# Antibody variants against a C-deglycosylation enzyme beta subunit

The target is the C-deglycosylation enzyme beta subunit from the Terrabacteria group.

Target sequence: MFDKYIVVEDSLKRVPGGVQFGVRLPYYRGLGLSMVETMDVTVDGERVPEENLTVTLGDRTVPFARRDDETDTIWNFGEIATVTARLPHELGPGEHQVGVNFGLRISYFPVPMVGQDAKTLKLVD

Starting antibody Fv, numbered sequentially along each chain: VH: QITLKESGPTLVKPTQTLTLTCTFSGFSLSTFGLGVSWIRQPPGKALEWLASILRSGRKKNNPSLKSRLTVTKDTSKNQVVLTMTNMDPVDTATYYCARLWISDDGDSALDVWGQGTLVTVSS VL: DIQMTQSPSSLSTSVGDRVTITCRASQGIYSSLAWYQQKPGKAPKLLIYAASNLQSGVASRFSGSGSGTDFTFTISSLQPEDVATYFCQQSTNGIFTFGQGTKLEIK

Co-folded model of the target and the binder:
């Protein structure tokens, strides 16, 4: 059970137009980025649509909506991706709730494997 | 020049299955950020999105119609096929295929449309 | 399911006038909104994507603004060739919903 490690502690940072934070896959093996069916991000209970999410793995940064192009980009177990979320308004200082719900396309499973986490994180400028 | 063209039957009887083919040129589904969507428009009415298929084969169907719709692609032929089961007279509409474009920022739009084909569902 | 409501449903105005059309989403869609022009007997043409980005090759008199639930499409100075029906479209999470359209005519 790896769900509690999805949202990375102490990783919430203000960026132009939104926030970014660290995310781990709740999966024992590496998974191609194109196999992430859903990555539902919430900030203070509000869902961020996928077209407002960007994923950075190593030196590769891609819009989450373009994940179908990423057949050769592997998200390894334990690897921290940086997720950047565009938001409609600036967040106030202090603590915010960050949630992630995954649906993962696993070859031997008839339905996506799910995982979820939420944490209260201090926003750093 | 980018073009898309819808082909298939123009008259279908109630309960029959509709199969439409979108044939396109000037782009390929091997290109990053592209897909194909199907949209319909009943005479004098609003546009209704039906389904999309992306270069990876990932599909999205309109939730209100999802059990009736199948979308497939053949990248080597530059074709996308829509199948819609159990047709009814309310399904009479002009059917379009359009290029789905997802920008470098992740924003999507239907940037090039086919001319459309009218499908009439009548006994 | 996200519903899009356009106002007005029809509009008649003079060449050279400023035209404003609005769309309201039933829930927040950030900036995931496009505007299309459709002339009679023709397929829609993309004008604006991501609420405010002008599509390549589209005249600069067309513009869009807004975020969240309330969006505005503007023609700064109406030209005769702008007679058409205009549609907004939301694209949140790869699910597309169109507004009912606004028919624009010249007095």
């Amino acid at each position: 059970m790896f769900d509690k490690y999805i949202v990375v502690e102490d990783s919430l940072k203000r960026v132009p137009g939104g926030v970014q934070f660290g995310v781990r896959l709740p999966y024992y093996r590496g998974l191609g980025l194109s196999m992430v069916e859903t990555m539902d991000v919430t900030v203070d209970g509000e869902r961020v649509p996928e077209e407002n999410l960007t994923v950075t793995l190593g030196d590769r940064t891609v819009p989450f909506a373009r994940r179908d192009d990423e057949t050769d980009t592997i998200w390894n177990f334990g690897e921290i991706a940086t997720v950047t979320a565009r938001l409609p308004h600036e967040l106030g200082p202090g603590e915010h709730q960050v949630g992630v719900n995954f649906g993962l396309r696993i070859s031997y499973f008839p339905v996506p494997m799910v995982g979820q986490d939420a944490k209260t994180l201090k926003l750093v400028d | 020049q980018i073009t898309l063209k819808e082909s298939g039957p123009t008259l279908v009887k109630p309960t029959q299955t509709l199969t439409l083919t979108c044939t396109f040129s000037g782009f390929s589904l091997s290109t990053f950020g592209l897909g194909v969507s199907w949209i319909r428009q009943p005479p004098g009415k609003a546009l209704e999105w039906l389904a999309s298929i992306l270069r990876s084969g990932r599909k999205k169907n309109n939730p209100s119609l999802k059990s009736r719709l199948t979308v497939t692609k053949d990248t080597s032929k530059n074709q996308v096929v829509l199948t819609m089961t159990n047709m009814d007279p309310v399904d009479t509409a002009t059917y379009y295929c359009a290029r789905l474009w997802i920008s470098d920022d992740g924003d999507s739009a239907l940037d090039v449309w086919g001319q459309g084909t009218l499908v009439t569902v009548s006994s | 399911d996200i519903q899009m409501t356009q106002s007005p449903s029809s509009l008649s105005t003079s060449v050279g006038d400023r035209v404003t059309i609005t769309c309201r989403a039933s829930q927040g869609i950030y900036s995931s909104l496009a505007w299309y022009q459709q002339k009679p007997g023709k397929a829609p043409k993309l004008l604006i994507y991501a609420a405010s980005n002008l599509q390549s090759g589209v005249a600069s008199r067309f513009s869009g603004s807004g975020s969240g639930t309330d969006f505005t499409f503007t023609i700064s100075s109406l030209q005769p060739e702008d007679v058409a029906t205009y549609f907004c479209q939301q694209s949140t999470n790869g699910i597309f919903t169109f507004g009912q359209g606004t028919k624009l005519e010249i007095k």

All structures and binding effects here are model predictions, so experiments might show something different.

## Design 1: light-chain Y30M

Is the Y30M variant predicted to bind less well than the starting parent sequence?

Result: Yes, far less well. Light-chain Y30 rests against target V48, P49, N52, L87 and P88 and hydrogen-bonds to the backbone of target R47. With methionine, the antibody cannot be placed reliably. The site probably needs tyrosine's flat ring, its hydroxyl or both.

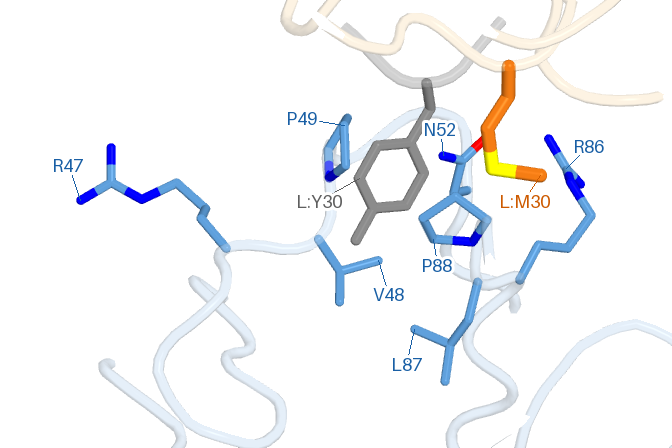
Light-chain Y30M, with the old side chain gray, the new one orange and target residues, including R47, P49 and P88, blue. Dashes in these pictures mark polar contacts in a single prediction; only those that persist from model to model count as bonds in the text.

## Design 2: heavy-chain I102N

If we make I102N, do we lose predicted affinity?

Result: Yes, it falls sharply. Heavy-chain I102, in CDR-H3, lies against target A65 and R66, and its backbone hydrogen-bonds to that arginine. Asparagine yields no trustworthy complex, suggesting that a polar amide cannot replace this hydrophobic contact.

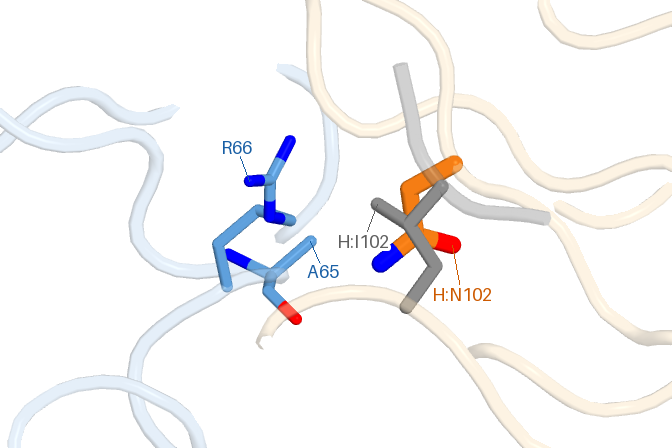
Heavy-chain I102N overlaid on the parent structure, beside target A65 and R66.

## Design 3: heavy-chain F32S + D107W

Does F32S + D107W make the modelled association less stable?

Result: No, it becomes more stable, and this design becomes the parent sequence. Heavy-chain F32 leans on target D69, whereas serine only grazes target R66 and D69. In CDR-H3, D107W trades a salt bridge with target R86 for packing against target E51 and R86. Heavy-chain R55 also gains contact with target D68 and D69, while light-chain Y30 loses target V48.

The broad tryptophan ring may cover more surface, but neither mutation is tested alone, so neither can take the credit.

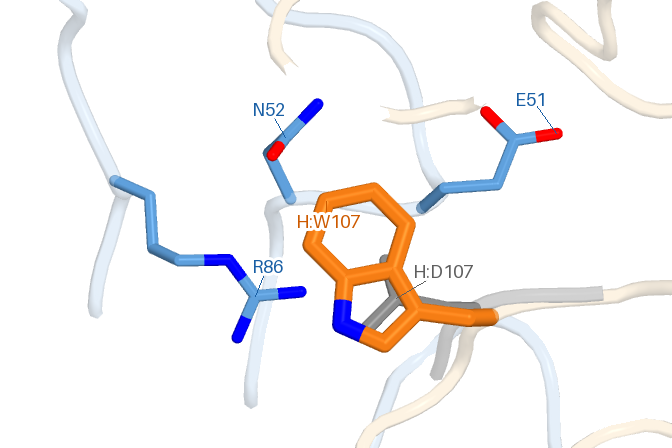
Heavy-chain D107W with target E51, N52 and R86.

## Design 4: heavy-chain D105S + W107G

Is the antibody expected to be a worse binder after D105S + W107G?

Result: Yes, much worse. In the parent sequence, the backbone of heavy-chain D105 hydrogen-bonds to target R86, and heavy-chain W107 covers target E51 and R86. The variant has no dependable binding arrangement. Losing the large ring is a plausible cause, though D105S may contribute.

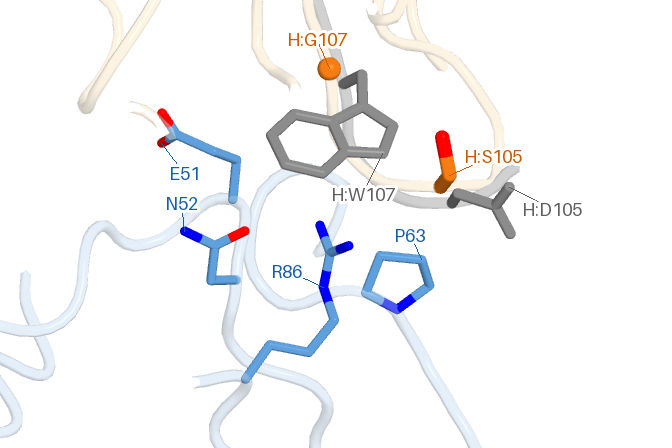
Heavy-chain D105S + W107G with target E51, N52, P63 and R86.

## Design 5: heavy-chain G33Y

Is the G33Y variant predicted to bind less well than the parent sequence?

Result: No, about as well, and the mutation is not carried forward. In CDR-H1, tyrosine keeps glycine's backbone hydrogen bond to target D69 and adds packing against target R66 and D69. However, heavy-chain L54 and R55 lose their contact with target D68, so gains and losses may cancel.

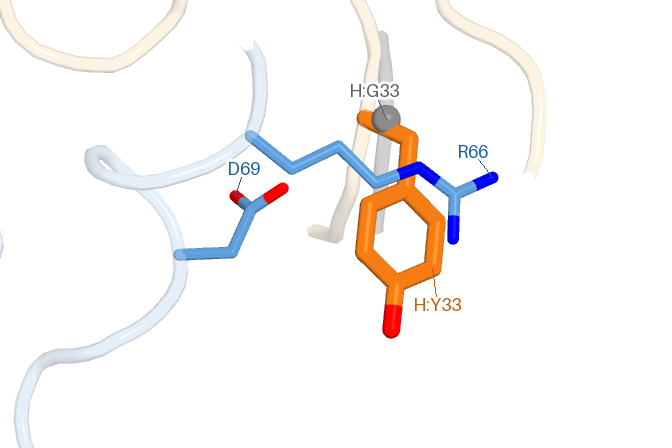
Heavy-chain G33Y with target R66 and D69.

## Design 6: heavy-chain I102E

If we make I102E, does computed affinity drop?

Result: Yes, steeply. Glutamate might seem a good partner for target R66, but the isoleucine contact with target A65 and R66 gives way to an uncertain complex. Together with I102N, this suggests that the position needs a nonpolar side chain more than a complementary charge.

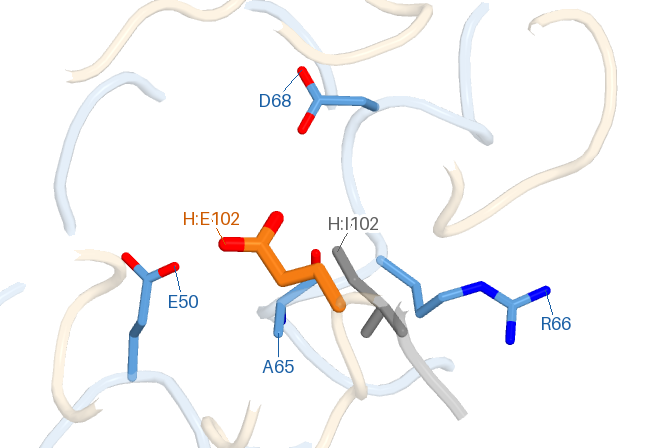
Heavy-chain I102E overlaid on the parent structure, near target E50, A65, R66 and D68.

## Design 7: light-chain S91K

Does S91K make the predicted association less stable?

Result: Yes, far less stable. Light-chain S91, in CDR-L3, only brushes target E51. Lysine could in principle pair with that acid, yet no reliable complex emerges. The slight original contact does not explain the loss, though a long side chain may simply lack room.

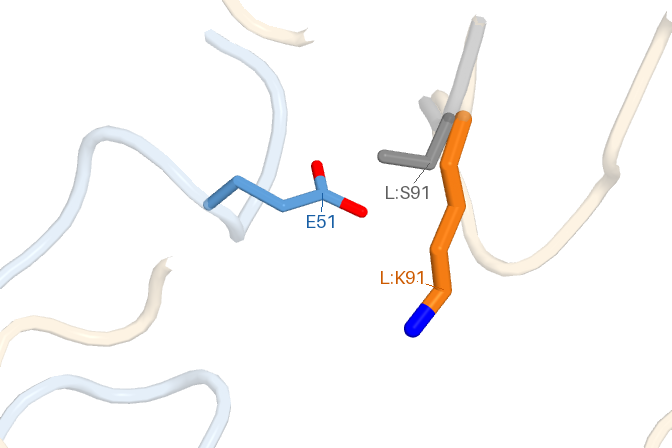
Light-chain S91K overlaid on the parent structure, beside target E51.

## Design 8: heavy-chain R58S

Is the antibody predicted to be a worse binder after R58S?

Result: Yes, far worse. Heavy-chain R58, in CDR-H2, lies along target E37 and D68 and forms a salt bridge with the latter, despite the nearby positive charge of target R67. With serine, the antibody's placement is unresolved. Arginine's reach and charge probably both matter at this acidic patch.

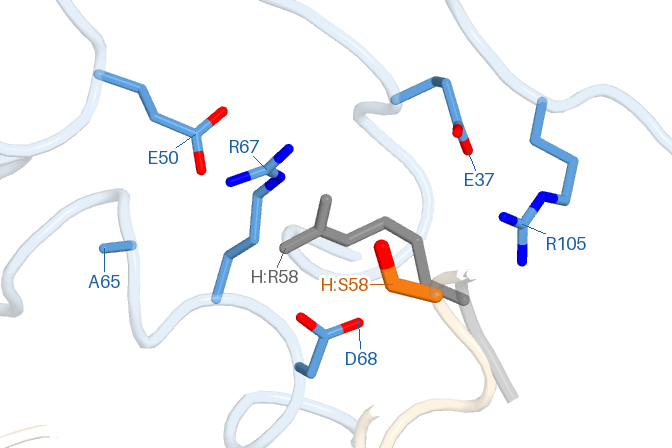
Heavy-chain R58S overlaid on the parent structure, near target E37, R67 and D68.

## Design 9: heavy-chain R58Q + light-chain N93S

If we make R58Q + N93S, do we lose predicted affinity?

Result: Yes, a great deal. Glutamine lacks the charge that pairs heavy-chain R58 with target D68. Serine shortens light-chain N93, which touches target P49, hydrogen-bonds to the backbone of target E50 and bonds through its own backbone to target E51. The new contacts cannot be modelled reliably. Given R58S, losing arginine may be enough, but the two effects are not separated.

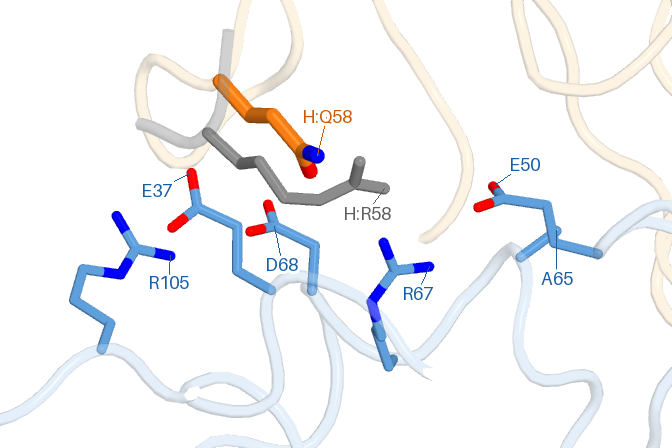
Heavy-chain R58Q with target residues including E37, R67 and D68.

## Design 10: light-chain N93D

Does N93D destabilize the modelled association?

Result: No, it becomes more stable, and N93D joins the parent sequence. Aspartate, similar in shape to asparagine, keeps the contacts with target P49, E50 and E51 and adds a salt bridge to target R47. Light-chain Y30 also gains packing against target R86. These gains apparently outweigh any repulsion from target E50 and E51.

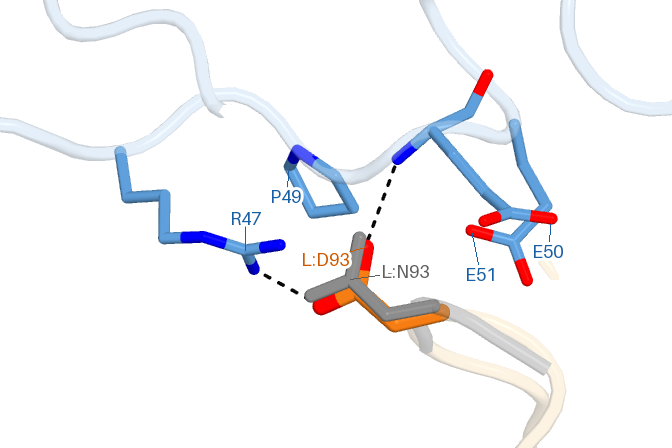
Light-chain N93D with target R47, P49, E50 and E51.

## Design 11: light-chain Y30N

Is the Y30N variant expected to bind less well than the parent sequence?

Result: Yes, much less well. Light-chain Y30 now nestles among target P49, N52, R86, L87 and P88, hydrogen-bonding to the backbone of target R86. Asparagine gives no credible bound structure. Since neither this polar residue nor nonpolar methionine substitutes, the aromatic ring's size and shape probably matter.

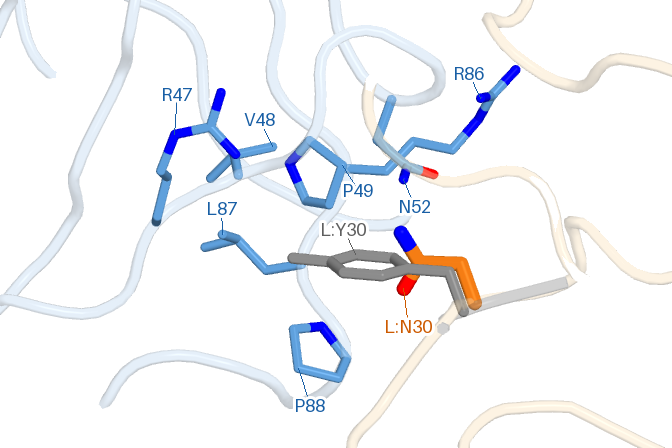
Light-chain Y30N overlaid on the parent structure, near target P49, N52, R86, L87 and P88.

## Design 12: heavy-chain L54Y

Is the antibody computed to be a worse binder after L54Y?

Result: No, it is predicted to bind far better, and L54Y joins the parent sequence. Both leucine and tyrosine sit against target D68. Nearby, heavy-chain S56 gains side-chain and backbone hydrogen bonds to target R105, while heavy-chain R58 loses packing against target D68 but keeps the salt bridge. The larger ring may help indirectly, by adjusting how CDR-H2 meets the target.

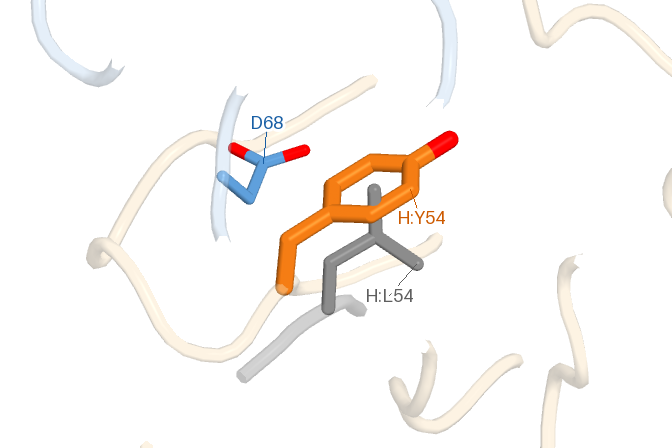
Heavy-chain L54Y with target D68.

## Design 13: light-chain G94R

Is the G94R variant predicted to bind less well than the parent sequence?

Result: Yes, less well. Arginine forms salt bridges with target E50 and D68, but approaches positive target R67 and loses glycine's backbone hydrogen bond to target E51. Heavy-chain S32 gains hydrogen bonds to target R66 and D69. Meanwhile, heavy-chain Y54 and R55 lose contact with target D68, and heavy-chain S56 loses its backbone bond to target R105. The new pairings seem not to repay the disruption.

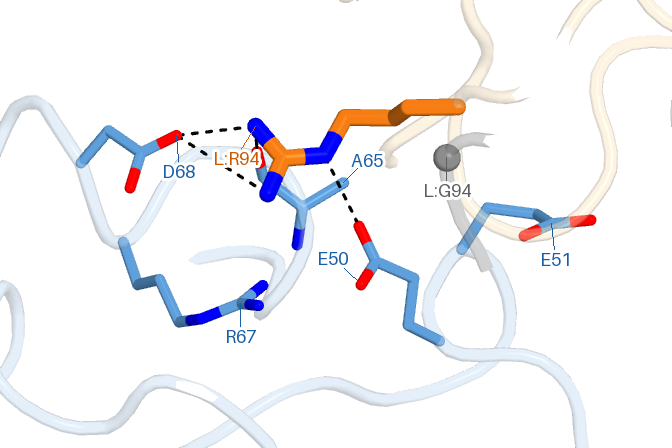
Light-chain G94R with target E50, E51, A65, R67 and D68.

## Design 14: light-chain D93R

If we make D93R, do we lose predicted affinity?

Result: Yes, it falls sharply. The salt bridge with target R47 becomes an encounter between positive charges, and the contacts with target P49, E50 and E51 disappear. Heavy-chain S56 also loses its hydrogen bonds to target R105. Gains elsewhere, such as light-chain Y30 touching target V48, do not compensate. Charge reversal and added bulk are likely causes.

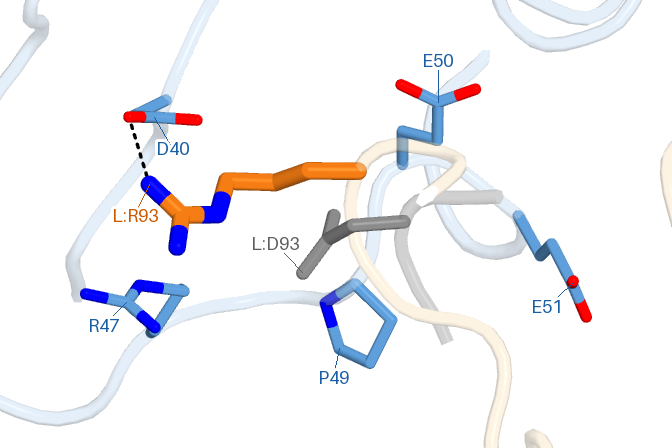
Light-chain D93R with target D40, R47, P49, E50 and E51.

## The best-ranked design

Design 12 ranks highest and is predicted to bind far better than the starting antibody, with a confidently modelled interface. It carries heavy-chain F32S + L54Y + D107W and light-chain N93D.

Final sequence: VH: QITLKESGPTLVKPTQTLTLTCTFSGFSLSTSGLGVSWIRQPPGKALEWLASIYRSGRKKNNPSLKSRLTVTKDTSKNQVVLTMTNMDPVDTATYYCARLWISDDGWSALDVWGQGTLVTVSS VL: DIQMTQSPSSLSTSVGDRVTITCRASQGIYSSLAWYQQKPGKAPKLLIYAASNLQSGVASRFSGSGSGTDFTFTISSLQPEDVATYFCQQSTDGIFTFGQGTKLEIK

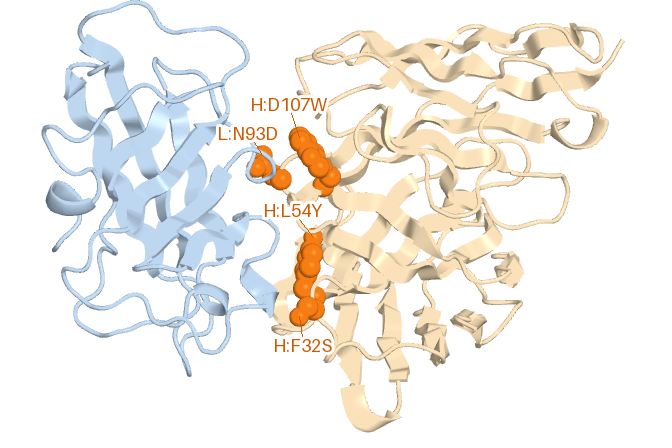
The final complex, with the target pale blue, the antibody pale orange and side chains that differ from the start as orange spheres.

## What this target wants from a binder

On the heavy chain, the predictions favor tyrosine at 54 and arginine at 58 against target D68, and hydrophobic isoleucine at 102 against target A65 and R66. They also favor tryptophan at 107 over target E51 and R86, in combination with serine at 32. Heavy-chain R55, S56 and D104 supply polar contacts to target D69, R105 and R66 respectively, though no mutation tests them.

On the light chain, the predictions favor tyrosine at 30 beside target P49 and P88, aspartate at 93 facing target R47, and small residues at 91 and 94.

They disfavor polar replacements for heavy-chain I102, removing the charge of heavy-chain R58 or the ring of light-chain Y30, and placing long positive side chains at light-chain 91, 93 or 94, even with acidic target residues close by.